Interviewer: The target is photoactive yellow protein from Roseococcus.

Target sequence: MELIKFGNDHVDNLVSQDPARLDRLPFGAILVDRTGRVLKYNNMQAGLTGRTSGEVVGKNFFNDVAPCTKGHLFQGRFQQGVAQGSINAMFEYAFDYKMQPSKVRVHMKSTSIDEGIWIFIKRL

Starting binder sequence: STEEENKKYFLEEMDFIVNRYFYFKDNGASKEELSKKADIGKKAIKSLLEYLFTEENFEELKEIEKEYVKKFQ

Predicted starting complex, target first:
Amino acid sequence: MELIKFGNDHVDNLVSQDPARLDRLPFGAILVDRTGRVLKYNNMQAGLTGRTSGEVVGKNFFNDVAPCTKGHLFQGRFQQGVAQGSINAMFEYAFDYKMQPSKVRVHMKSTSIDEGIWIFIKRL
Amino acid sequence: STEEENKKYFLEEMDFIVNRYFYFKDNGASKEELSKKADIGKKAIKSLLEYLFTEENFEELKEIEKEYVKKFQ
Repeated sequence: MELIKFGNDHVDNLVSQDPARLDRLPFGAILVDRTGRVLKYNNMQAGLTGRTSGEVVGKNFFNDVAPCTKGHLFQGRFQQGVAQGSINAMFEYAFDYKMQPSKVRVHMKSTSIDEGIWIFIKRL
Repeated sequence: STEEENKKYFLEEMDFIVNRYFYFKDNGASKEELSKKADIGKKAIKSLLEYLFTEENFEELKEIEKEYVKKFQ
């Protein structure tokens, strides 16, 4: 079985072909719609944040789930991608996890399959 | 090696999950909240270790899983 590595541009396709793979990723994965509403939230992200998928699906990622991502560096990149119709960006960020901030690498990638935007988060 | 680097990463992630549980416990989280966070943390640890399983390391990783599950006390 091929290992899925963070930053692989095919993660969204692999997860779409086998949805169980979403919860076997060794990094956080969140799918949002164009308004920032959470559509999917994997087990790794749930474990790191202490919130279940059932708690967060349907809520707004930036306003309700992860307020530390509000601002031009994270939410601004998201909004720009929505306005341009696509995004495939990788950047570092300080994600607080409701605790002390951790340095993370974020991979934000639009996908035509689900008409959404993936947010993959790996702690550094 | 790459296998040892992956194992180190996964142990650090599992430590983070456990430390998060104790952060909330030490800061007065209710019994219900702690039970939920422990369940979430155990599922994430299981998922992470299952990513690493091979026939060669299965027994070692199962022992590591048991060790980490005990930490949610």

Designer: The structures and binding effects here, however plausible, are computed rather than measured.

Interviewer: What does E13->D do in the binder's first helix?

Designer: It gives a better predicted binder. Glutamate lies against the target's M44 and R123, forming a salt bridge with the arginine. Aspartate gives up the packing but keeps the bridge, so a shorter acid seems sufficient. Elsewhere, the binder's F24 gains contact with target G50. This mutant becomes the template.

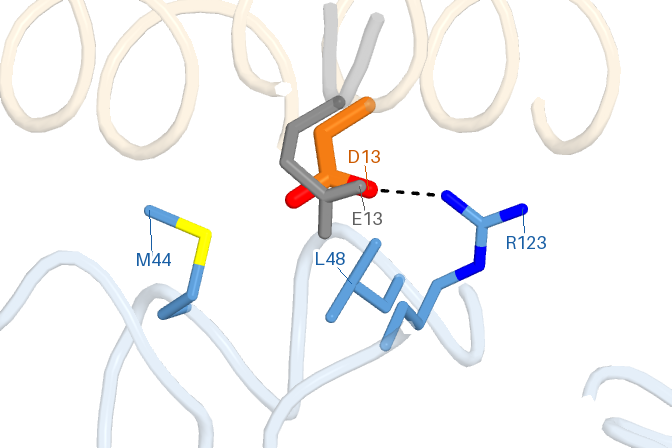
E13->D beside M44, L48 and R123, with the old side chain gray, the new one orange and target residues blue. These views use one predicted model apiece and draw its polar contacts as dashes; only those that persist from model to model count as bonds in the text.

Interviewer: And R20->E, in the same helix?

Designer: That comes out far behind in the prediction. Arginine hydrogen-bonds to the backbone of target L48 and Y97, while glutamate bonds to the backbone of K98 and M99 instead. A negative charge may sit badly near the carbonyl oxygens that accept arginine's bonds.

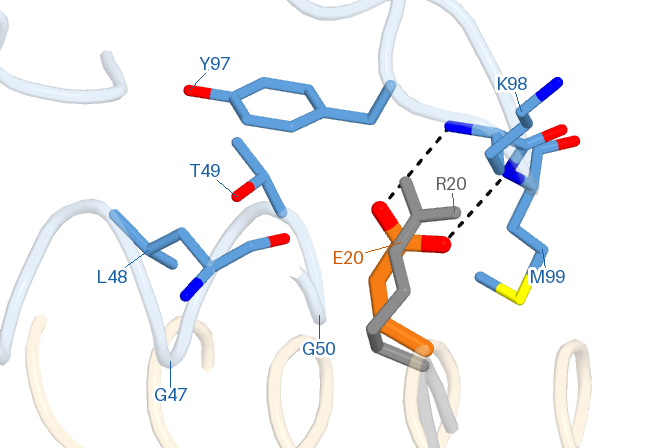
R20->E with target residues G47 to G50 and Y97 to M99.

Interviewer: What about N19->K/S47->A, one change in each helix?

Designer: The pair comes out ahead in the prediction. Asparagine has no steady contact, and lysine only grazes target M99. Alanine loses serine's hydrogen bond to the backbone of target D23 but still rests against R24. The binder's D13, F16 and R20 also gain contacts. Neither change can take the credit alone, and both enter the template.

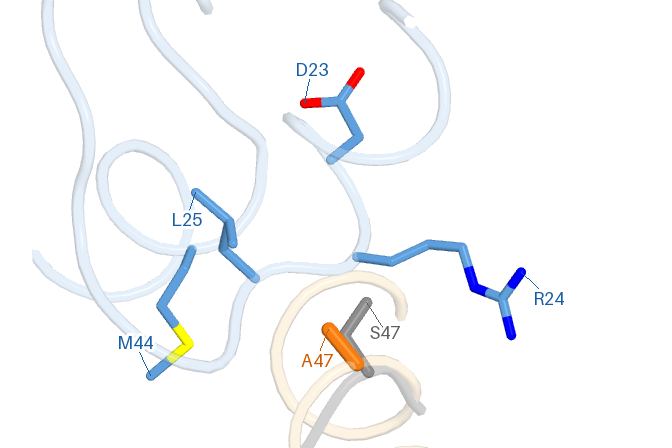
S47->A near target D23, R24, L25 and M44.

Interviewer: How does F16->D fare in the first helix?

Designer: It is a poorer predicted binder. The ring nestles among target L48, Y97, M99, Q100 and R123, whereas aspartate offers only a salt bridge to R123. That charge pair apparently cannot replace broad hydrophobic cover, so F16 stays.

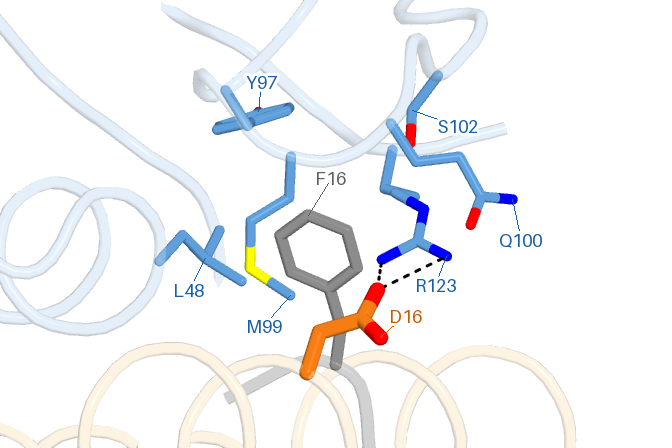
F16->D among target L48, Y97, M99, Q100 and R123.

Interviewer: What happens with K37->R in the second helix?

Designer: In the prediction, it falls behind the template. Arginine retains lysine's hydrogen bond to the backbone of target G50 and adds a salt bridge to E55. The binder's K43 loses touch with target N43, but the contacts don't clearly explain the setback.

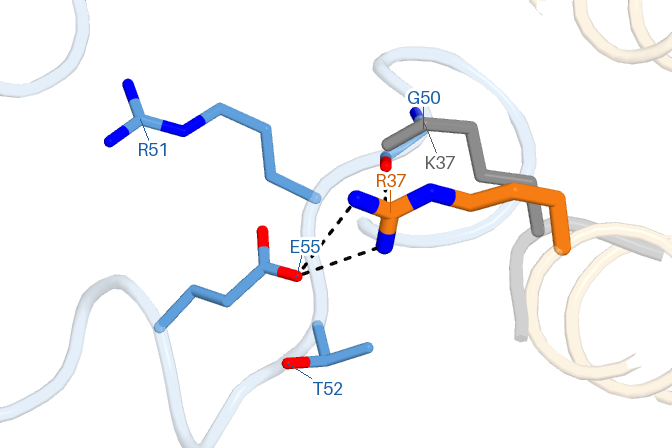
K37->R beside target G50, R51, T52 and E55.

Interviewer: And A44->Y, further along that helix?

Designer: A far poorer predicted binder. Alanine sits against target M44, and tyrosine reaches G47 as well. Meanwhile, the binder's R20 loses its bond to target Y97, and both R20 and F24 lose contact with G50. I infer that the ring is too bulky and disturbs how the neighbouring helix sits.

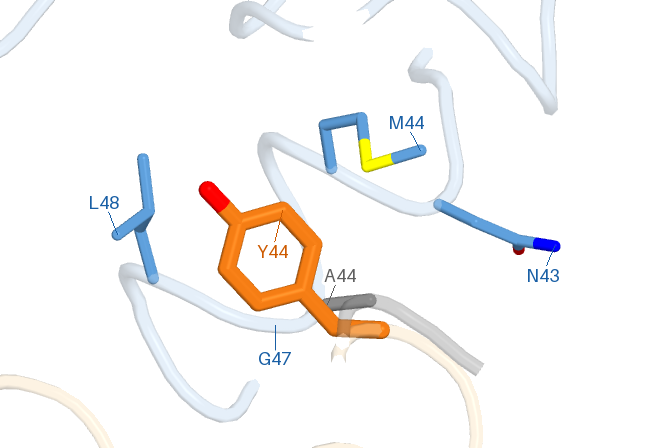
A44->Y with target N43, M44, G47 and L48.

Interviewer: What does R20->S do?

Designer: It comes out about level in the prediction. Arginine in this template bonds to the backbone of target L48, T49 and Y97. Serine's hydroxyl can also donate hydrogen bonds, and the new residue bonds to L48 and G50. The binder's K19 gains a bond to target Q100, which may help compensate. The template keeps arginine.

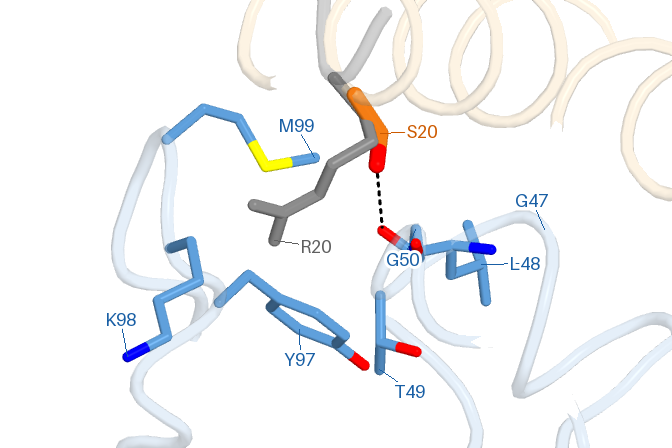
R20->S with target L48, T49, G50, Y97 and M99.

Interviewer: How about K43->L in the second helix?

Designer: Predicted binding is essentially unchanged. Both side chains lean on target N43, suggesting that the contact depends on the carbon chain more than the charge. Lysine stays.

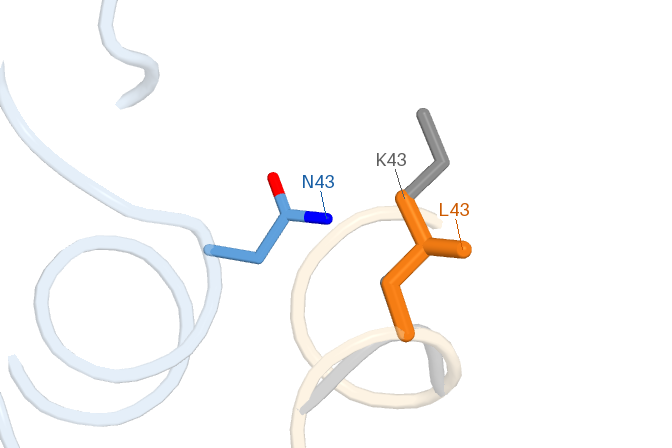
K43->L next to target N43.

Interviewer: And F10->Y in the first helix?

Designer: The prediction puts it on a par with the template. Either ring lies against target P26, a common pairing of aromatic and proline. The added hydroxyl finds no partner on the target, and the change is not kept.

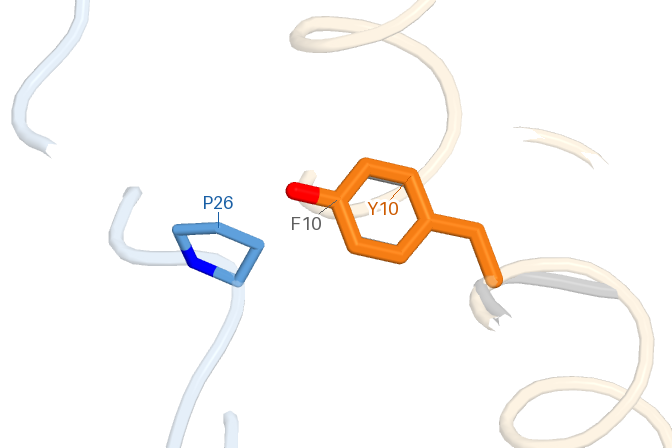
F10->Y next to target P26.

Interviewer: What comes of R20->V?

Designer: It is neither a better nor a poorer predicted binder. Valine loses arginine's hydrogen bonds and only brushes the target around L48 and M99. The binder's I17 gains contact with target M44, and its Y23 and F24 with K98, perhaps making up the difference. Evidently this template can do without those bonds, though it retains R20.

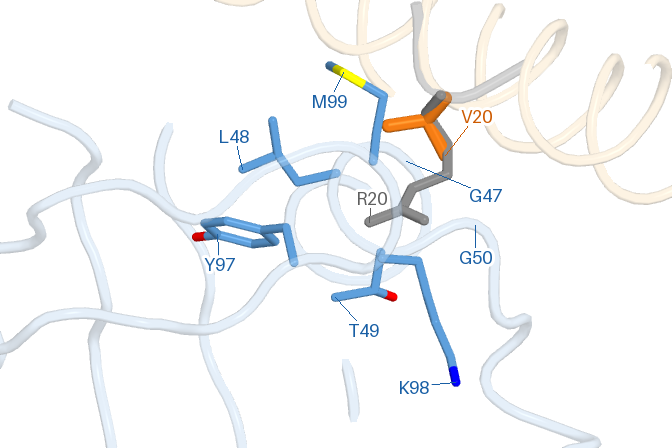
R20->V with target residues G47 to G50 and M99.

Interviewer: And R20->M?

Designer: Again, about even in the prediction. The flexible methionine lies along target L48, T49, Y97 and M99, and that packing may stand in for arginine's hydrogen bonds. The template is unchanged.

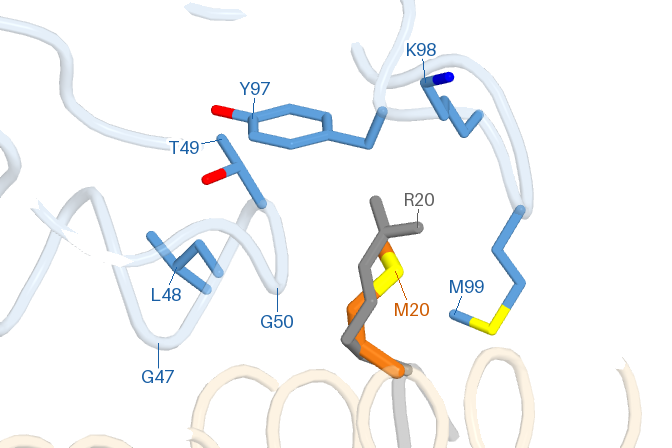
R20->M with target L48, T49, Y97 and M99.

Interviewer: What about K19->Y/Y51->E, in the first and second helices?

Designer: Together they make a poorer predicted binder. Y19 settles against target M99, which lysine only skims. E51 keeps tyrosine's contacts with target L3 and P26 but loses its hydrogen bond to the backbone of I4. An acid may be uncomfortable beside those nonpolar residues, but the effects can't be separated, and neither change is kept.

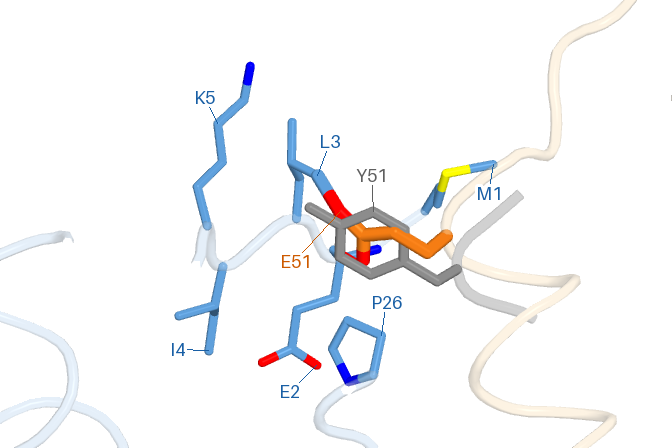
Y51->E near target L3, I4 and P26.

Interviewer: How does R20->H compare?

Designer: It roughly ties with the template in the prediction. Histidine preserves the backbone bonds to target L48 and Y97, loses the one to T49, and still touches M99. Arginine stays, but serine, valine, methionine and histidine are all tolerated here. That points to glutamate's charge as its likely problem, although it appears in an earlier template.

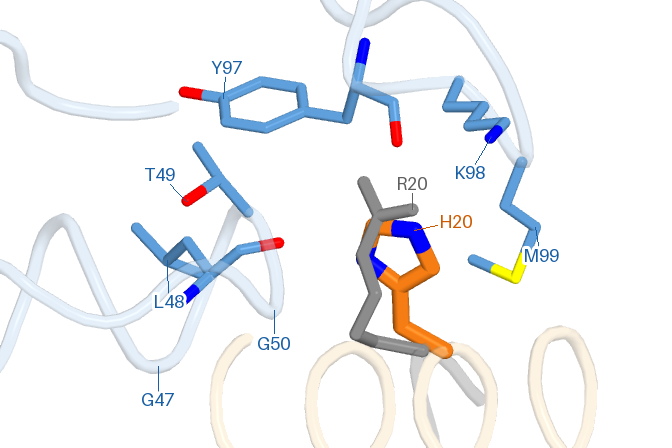
R20->H with target L48, T49, Y97 and M99.

Interviewer: And Y51->G on its own?

Designer: This mutant is a better predicted binder. Glycine gives up tyrosine's bond to target I4 and has only faint contact with L3, R24 and P26. However, the binder's Y9 gains a hydrogen bond to the backbone of P26, and its L52 moves against that proline as F10 loses touch. Removing the ring may let these neighbours fit better, in a way that the longer, charged glutamate might not. G51 joins the template.

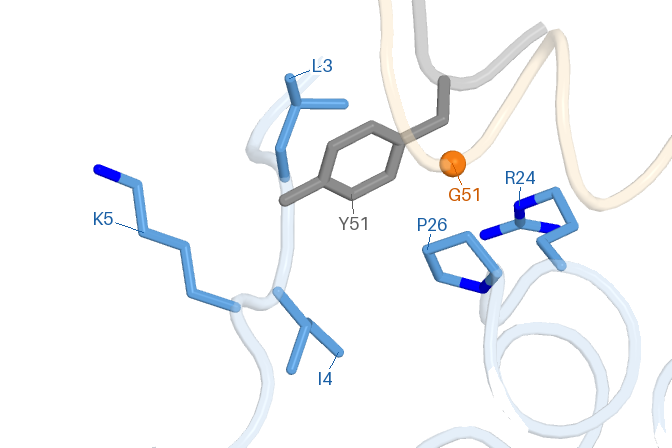
Y51->G near target L3, I4, R24 and P26.

Interviewer: What does K43->T do to that template?

Designer: It lands far behind in the prediction. Threonine touches target N43 just as lysine does, but the binder's Y9 loses its hold on target P26 and K122. Threonine branches close to the backbone and favors helices less than lysine or leucine, which might unsettle the second helix. That is tentative, since the leucine result comes from a different template.

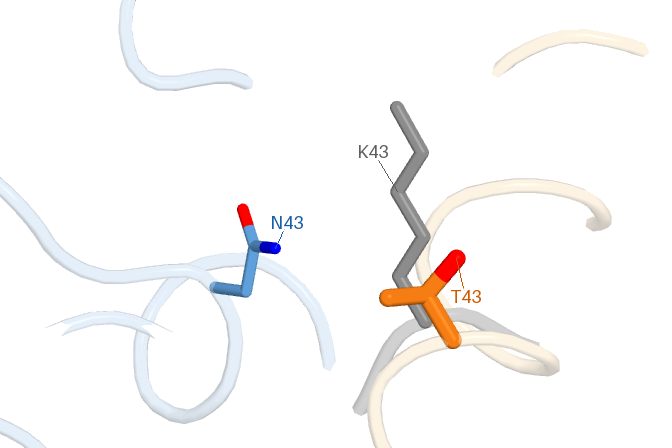
K43->T next to target N43.

Interviewer: And R20->M, now with G51 in place?

Designer: Here it is a poorer predicted binder. Methionine touches target L48, T49 and M99, but lacks arginine's hydrogen bonds and this time misses Y97. The binder also loses Y9's bond to target P26 and I40's contacts with G50 and R51. A change tolerated in one template can carry a cost in another, so R20 remains.

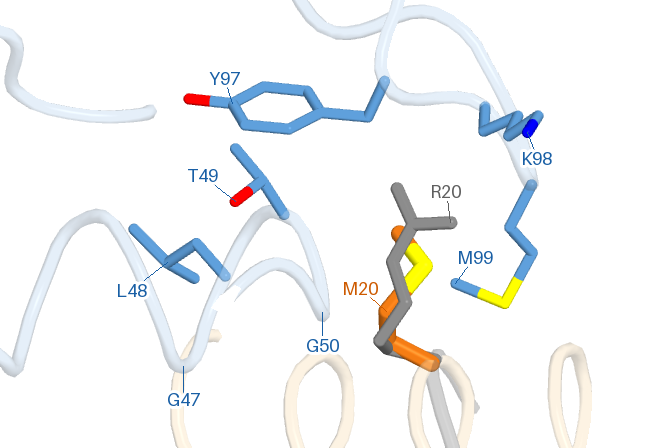
R20->M with target L48, T49, G50, Y97 and M99.

Interviewer: What about I40->V in the second helix?

Designer: The prediction shows little difference. Valine keeps isoleucine's contacts with target A46, G50 and T52, and trades R51 for G47. Either branched hydrophobic side chain seems able to cover this patch, and the template keeps isoleucine.

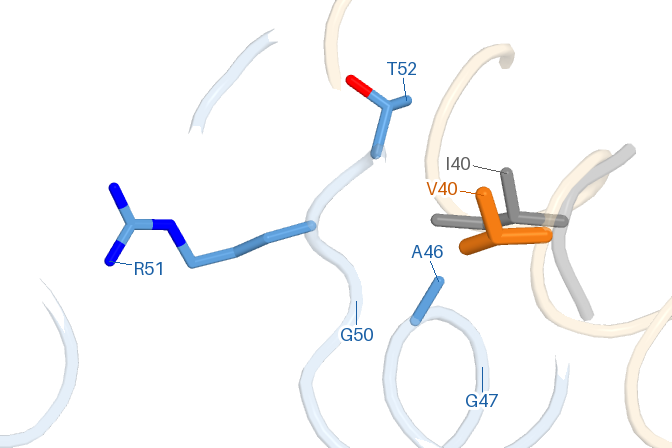
I40->V with target A46, G47, G50, R51 and T52.

Interviewer: Which design is best overall?

Designer: The one carrying E13->D/N19->K/S47->A/Y51->G. It is a far better predicted binder than the starting design, and its interface is modelled with confidence.

Final sequence: STEEENKKYFLEDMDFIVKRYFYFKDNGASKEELSKKADIGKKAIKALLEGLFTEENFEELKEIEKEYVKKFQ

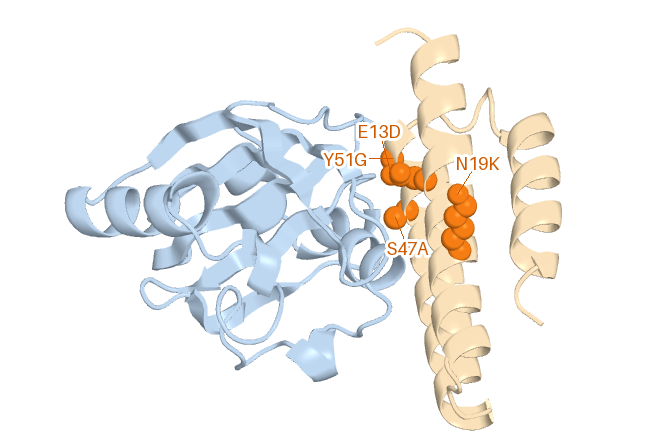
The final complex, with the target pale blue, the binder pale orange and side chains that differ from the start as orange spheres.

Interviewer: So what does this target want from a binder?

Designer: On the binder's first helix, the predictions favor a short acid at 13 to pair with target R123, and an aromatic ring at 16 to cover L48, Y97 and M99. They favor keeping arginine at 20 for its bonds to the target backbone, although several uncharged residues match it while Y51 is present.

On the second helix, they favor lysine at 37 and isoleucine or valine at 40, both against target G50. Position 43 takes lysine, or leucine in an earlier template. Small residues suit the rest: alanine at 44 facing target M44, alanine at 47 together with K19, and glycine at 51. With that glycine, the binder's Y9, L48 and L52 gather around target P26.

The predictions argue against acids at binder positions 16 and 20, arginine at 37, threonine at 43 and a bulky ring at 44. An added salt bridge or a larger side chain is no guarantee of better predicted binding, and what happens to the neighbouring contacts often seems to matter as much.